# Fitting a nanobody to an actinomycete glucosidase domain protein

An arginine projects from a loop of the target, next to a tryptophan and near a short helical stretch of small, mostly nonpolar residues. The target is an alpha-1,6-glucosidase domain-containing protein from Actinomycetes, possibly just one domain of it, and the binder is a nanobody. Every structure and effect on binding described here is a plausible estimate from a prediction model, and none has been measured.

Target sequence: MDAARARYGELLRIRASSPAFALGTLEEVQRRLSFPDSAEGVITMHVDTEGLDPRWRSVTVVFNATPAEHTQAMPSPAGREVALHPVQAGSADPVVRTASADRATGTLTVPARTVAVFVGV

Starting nanobody: QVQLAESGGGLVQPGGSLRLSCSASGGSVRILEMGWYRQAPGKQRELVASIIIVLNDRTNYADSVKGRFTISRDNVEKRVYLEMNNLKPEDTAVYYCNALTPEGDYWGQGTQVTVSS

Numbering runs sequentially along each chain, without an antibody scheme. The arginine and tryptophan are the target's Arg55 and Trp56, and the helical stretch runs from Pro86 to Gly90. Each design makes one change to the reference, the best nanobody so far, which at first is the starting sequence.

## 1. Glu33 to Ile

Changing Glu33 to Ile in the nanobody's CDR1 is predicted to be harmful. The glutamate only grazes the target's Arg55, Trp56 and Pro86, and the isoleucine variant cannot be placed reliably. Making this position nonpolar is evidently not enough, perhaps because a short, branched side chain cannot reach those residues.

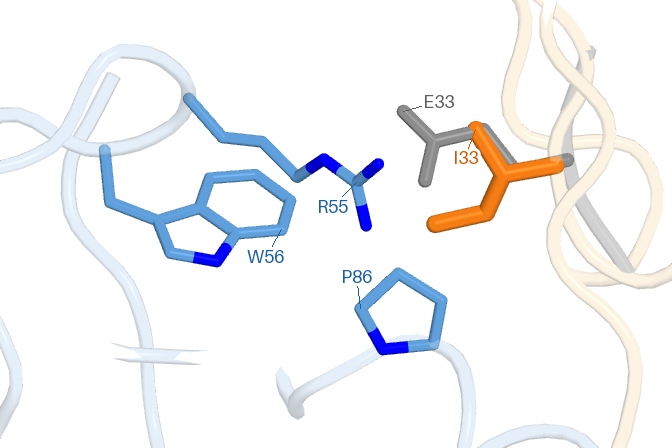
Glu33 to Ile, laid onto the earlier pose near target Arg55, Trp56 and Pro86, with the old side chain gray, the new one orange and the target's residues blue. These views use one predicted model apiece and draw its polar contacts as dashes; the discussion ignores those that don't recur across predictions.

## 2. Ile52 to Lys

With Ile52 changed to Lys in CDR2, the modelled interaction gets much weaker. The isoleucine rests against the target's Pro86, while the lysine leaves the binding mode uncertain. A proline ring offers nothing to pair with a charge, which may explain the loss.

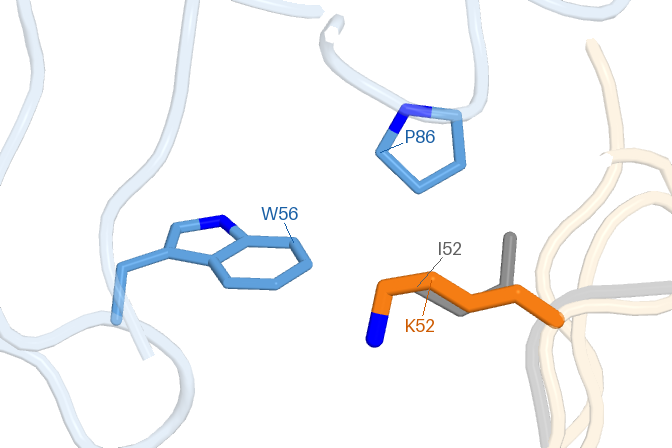
Ile52 to Lys, overlaid on the earlier pose beside target Trp56 and Pro86.

## 3. Leu55 to Phe

The change of Leu55 to Phe, also in CDR2, underperforms in silico. The nanobody's leucine sits against the target's Ala89, and no dependable pose emerges for phenylalanine. Both are hydrophobic, so I suspect shape is the problem.

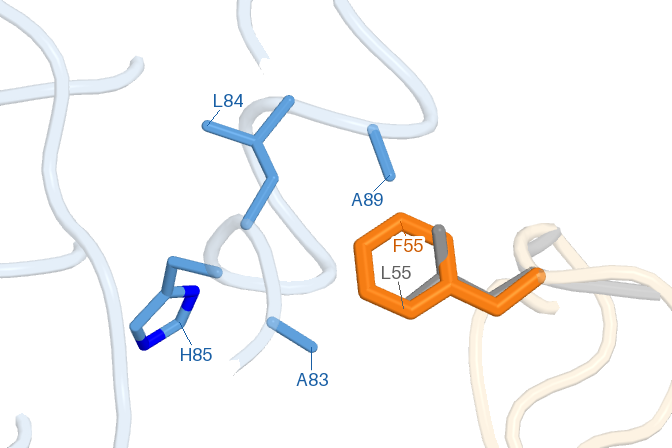
Leu55 to Phe, overlaid on the earlier pose with target Ala83, Leu84, His85 and Ala89.

## 4. Arg30 to Trp

Changing Arg30 to Trp in CDR1 scores far below the reference. The arginine hydrogen-bonds to the backbone of the target's Gly90, and with tryptophan the model cannot settle on a complex. A rigid indole is probably a poor substitute for a long, flexible hydrogen-bond donor.

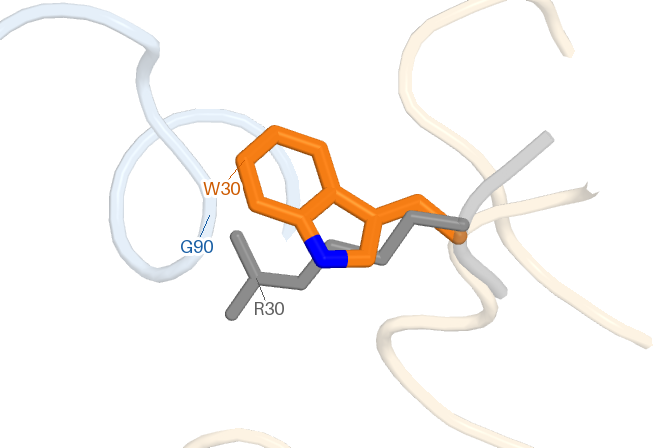
Arg30 to Trp, shown with target Gly90.

## 5. Arg30 to Glu

The change of Arg30 to Glu ranks worse, though by less than tryptophan does. The pose is again uncertain, so nothing can be seen replacing the bond to the target's Gly90. Backbone carbonyls at a helix end tend to welcome positive donors, and a carboxylate cannot play that role.

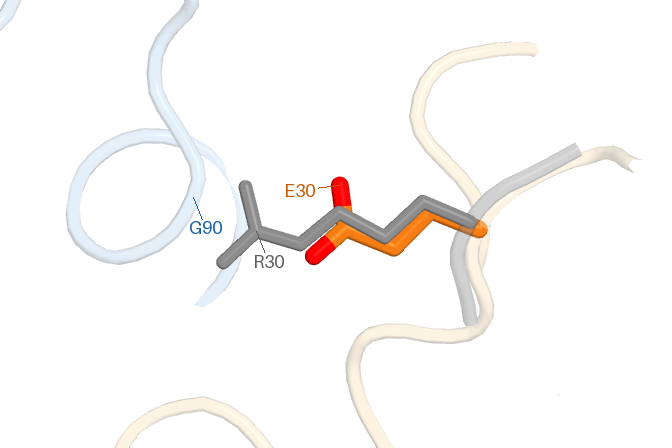
Arg30 to Glu, shown with target Gly90.

## 6. Gly104 to Glu

When Gly104 becomes Glu in CDR3, the modelled interaction gets stronger. The glycine hardly reaches Arg13, on a helix of the target, whereas the glutamate hydrogen-bonds to it through its backbone. The nanobody's Thr101 also gains a backbone bond to Arg13, and Asp105 gains a salt bridge with it.

Since the new residue engages through its main chain, the benefit may come from steadying the loop around the arginine. This design becomes the reference.

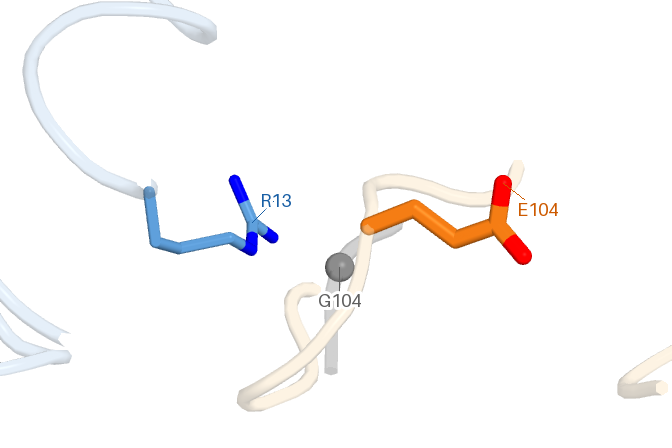
Gly104 to Glu, shown with target Arg13.

## 7. Val54 to Phe

Changing Val54 to Phe in CDR2 is predicted to be very harmful. The valine nestles against the target's Ala89 and Gly90, and the variant has no trustworthy placement. Such small target residues allow a close approach, which probably leaves no room for a phenyl ring.

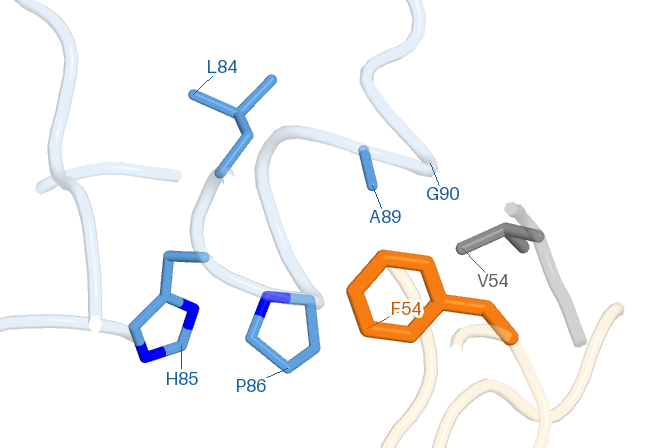
Val54 to Phe, shown with the target stretch Leu84, His85, Pro86, Ala89 and Gly90.

## 8. Leu32 to Tyr

The change of Leu32 to Tyr in CDR1 is predicted to be harmless, with no clear gain. Leucine touches the target's Val87, while tyrosine spreads over Pro86, Val87 and Gly90. The nanobody's Leu100 picks up contact with the target's Arg55, but framework Tyr37 loses its hydrogen bond to that arginine. These shifts may offset each other, and the reference keeps leucine.

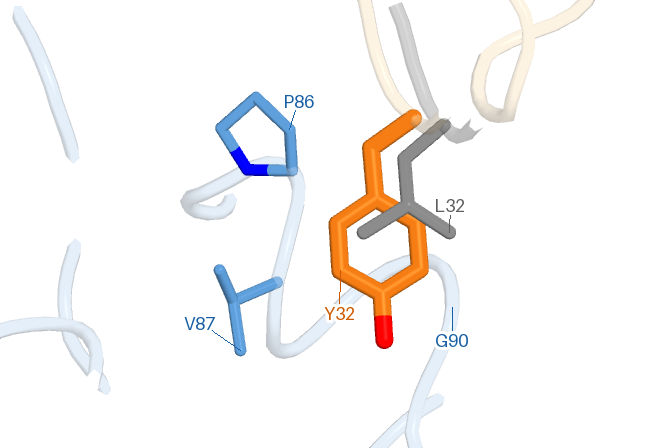
Leu32 to Tyr, shown with target Pro86, Val87 and Gly90.

## 9. Leu100 to Trp

Changing Leu100 to Trp in CDR3 scores below the reference. The leucine lies against the target's Pro86, and the tryptophan instead reaches Arg13, Ser17, Arg55, His85 and Val87.

That broader footprint comes with losses. The nanobody's Tyr37 and Asn98 give up their hydrogen bonds to the target's Arg55, and its Arg58 loses the bond to the Val82 backbone while settling against Glu81. The large ring seems to disturb polar contacts worth more than the surface it adds.

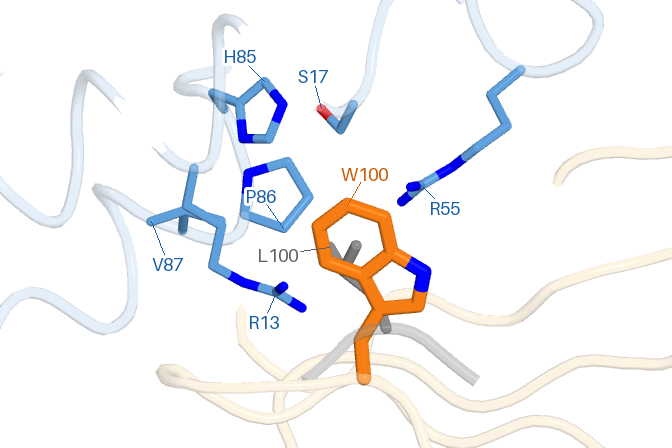
Leu100 to Trp, shown with target Arg13, Ser17, Arg55, His85, Pro86 and Val87.

## 10. Leu32 to Ala

With Leu32 changed to Ala, the design ranks far worse. Leucine covers the target's Val87, and alanine yields no convincing complex. Given that tyrosine is tolerated, this position appears to need enough bulk to reach the helical stretch.

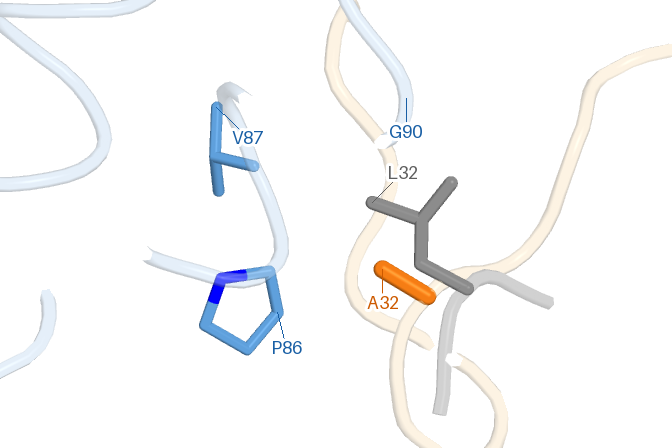
Leu32 to Ala, shown with target Pro86, Val87 and Gly90.

## 11. Glu33 to Tyr

The change of Glu33 to Tyr outperforms the reference in silico by a wide margin. Where glutamate only skims the target's Trp56 and Pro86, tyrosine lies against both and against Arg55. The nanobody's Tyr37 loses its hydrogen bond to Arg55, and Leu100 loses contact with Pro86.

An aromatic face suits arginine, tryptophan and proline alike, and its reach and flatness may supply what isoleucine lacks. Tyr33 joins Glu104 in the new reference.

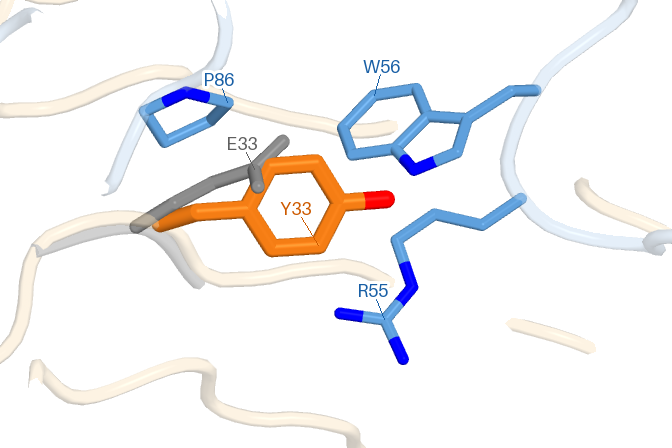
Glu33 to Tyr, shown with target Arg55, Trp56 and Pro86.

## 12. Glu104 to Asp

Changing Glu104 to Asp leaves the modelled interaction about the same. Both residues hydrogen-bond to the target's Arg13 through their backbone, so a shorter side chain would be expected to matter little. Glu104 stays.

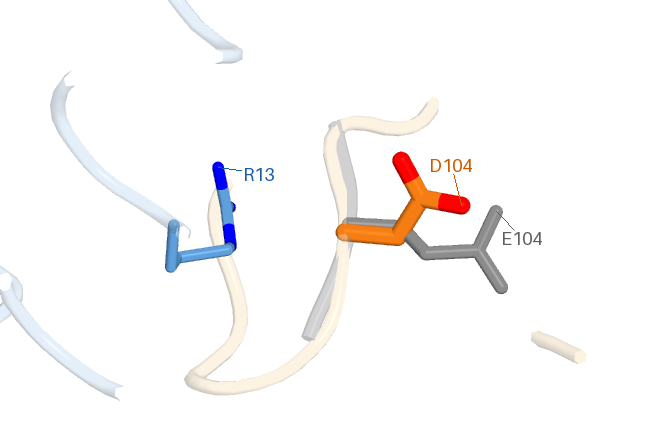
Glu104 to Asp, shown with target Arg13.

## 13. Asp105 to Asn

When Asp105 becomes Asn in CDR3, the design scores far below the reference. The aspartate forms salt bridges with the target's Arg13 and Arg55, and the asparagine variant cannot be positioned with confidence. The two side chains are nearly the same size, which points to the negative charge as the feature that matters.

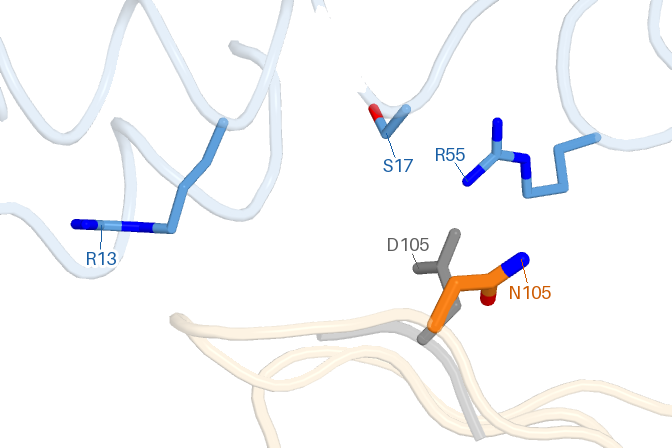
Asp105 to Asn, shown with target Arg13, Ser17 and Arg55.

## 14. Leu55 to Met

The change of Leu55 to Met underperforms badly in silico. Methionine keeps the leucine's contact with the target's Ala89 and adds Ala83, while the nanobody's Leu100 regains Pro86. These contacts do not account for the drop. Together with the phenylalanine result, it suggests a preference for leucine's particular shape.

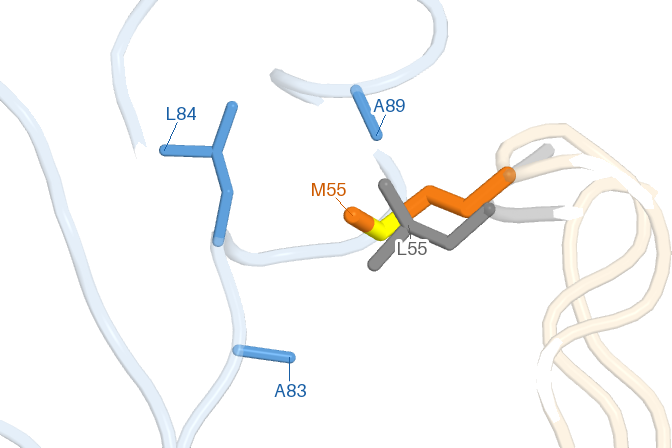
Leu55 to Met, shown with target Ala83, Leu84 and Ala89.

## 15. Glu104 to Ala

With Glu104 changed to Ala, the design ranks level with the reference. The backbone hydrogen bond to the target's Arg13 survives without any carboxylate. Glutamate, aspartate and alanine thus behave alike, so the earlier gain probably comes from replacing a flexible glycine and owes little to charge. The reference is unchanged.

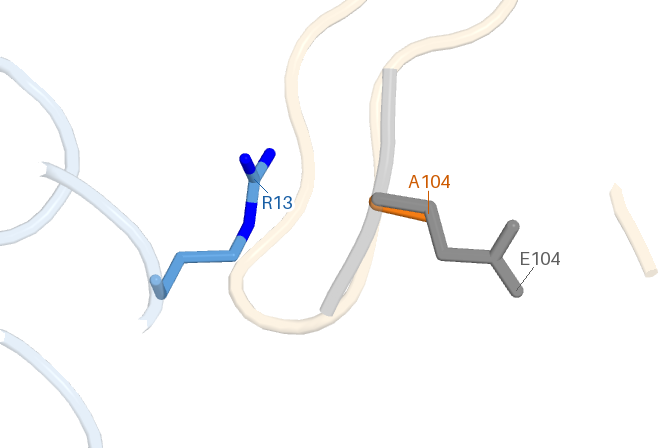
Glu104 to Ala, shown with target Arg13.

## 16. Leu100 to Ile

Changing Leu100 to Ile is predicted to be helpful. In this reference the leucine leans on the target's Arg55, whereas isoleucine meets Trp56 and Pro86. The nanobody's Tyr33 gives up its own contact with Arg55. Branching closer to the backbone seems to seat the side chain on a more nonpolar patch without tryptophan's bulk, and the change is kept.

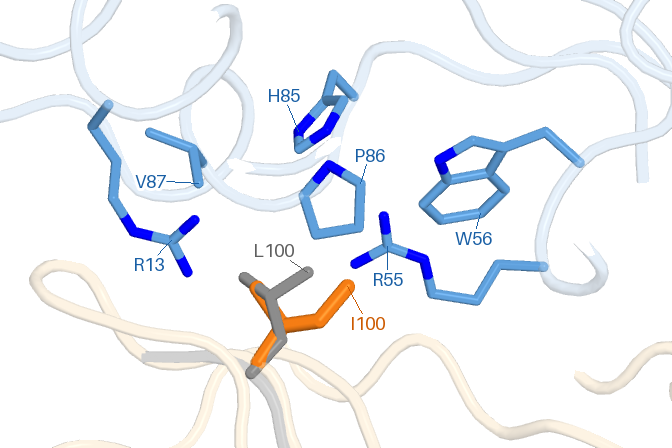
Leu100 to Ile, shown with target Arg13, Arg55, Trp56, His85, Pro86 and Val87.

## What the predictions favor

The best design overall combines Glu33 to Tyr, Leu100 to Ile and Gly104 to Glu. It ranks far better than the start, and its interface is predicted with confidence.

Final nanobody: QVQLAESGGGLVQPGGSLRLSCSASGGSVRILYMGWYRQAPGKQRELVASIIIVLNDRTNYADSVKGRFTISRDNVEKRVYLEMNNLKPEDTAVYYCNAITPEEDYWGQGTQVTVSS

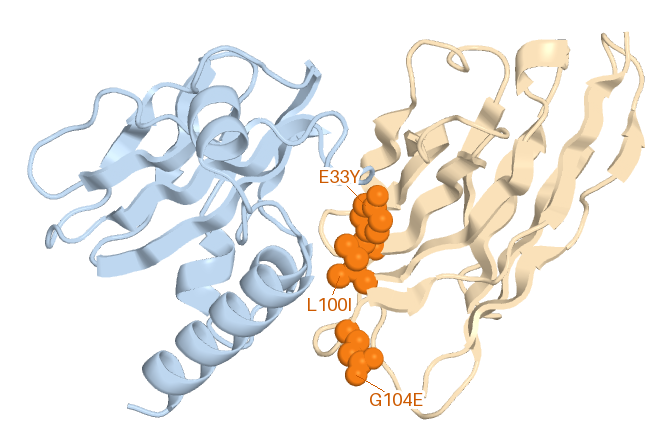
The whole final complex, with the target pale blue, the nanobody pale orange and the side chains that differ from the start as orange spheres.

Against the target's Trp56 and Pro86, the predictions favor an aromatic residue at nanobody position 33 and a compact, branched one at 100. Along the helical stretch they favor a substantial side chain at 32, either leucine or tyrosine, with Val54 and Leu55 near the target's Ala89 and Arg30 bonding to the Gly90 backbone.

The target's Arg13 and Arg55 call for a negative charge at nanobody position 105. Arg13 also bonds to the CDR3 backbone from Thr101 to Glu104, where position 104 accepts glutamate, aspartate or alanine in place of glycine. The nanobody's Tyr37 and Trp107 flank Arg55, while its Arg58 and Asp63 pair with the target's Glu81 and Arg80, though none of these nanobody positions is varied here.

The predictions argue against neutralizing Asp105, shrinking Leu32, replacing Arg30 with tryptophan or glutamate, and putting isoleucine at 33 or lysine at 52. They also disfavor phenylalanine at 54 or 55, methionine at 55 and tryptophan at 100. On this surface, touching more of the target does not by itself strengthen the modelled interaction.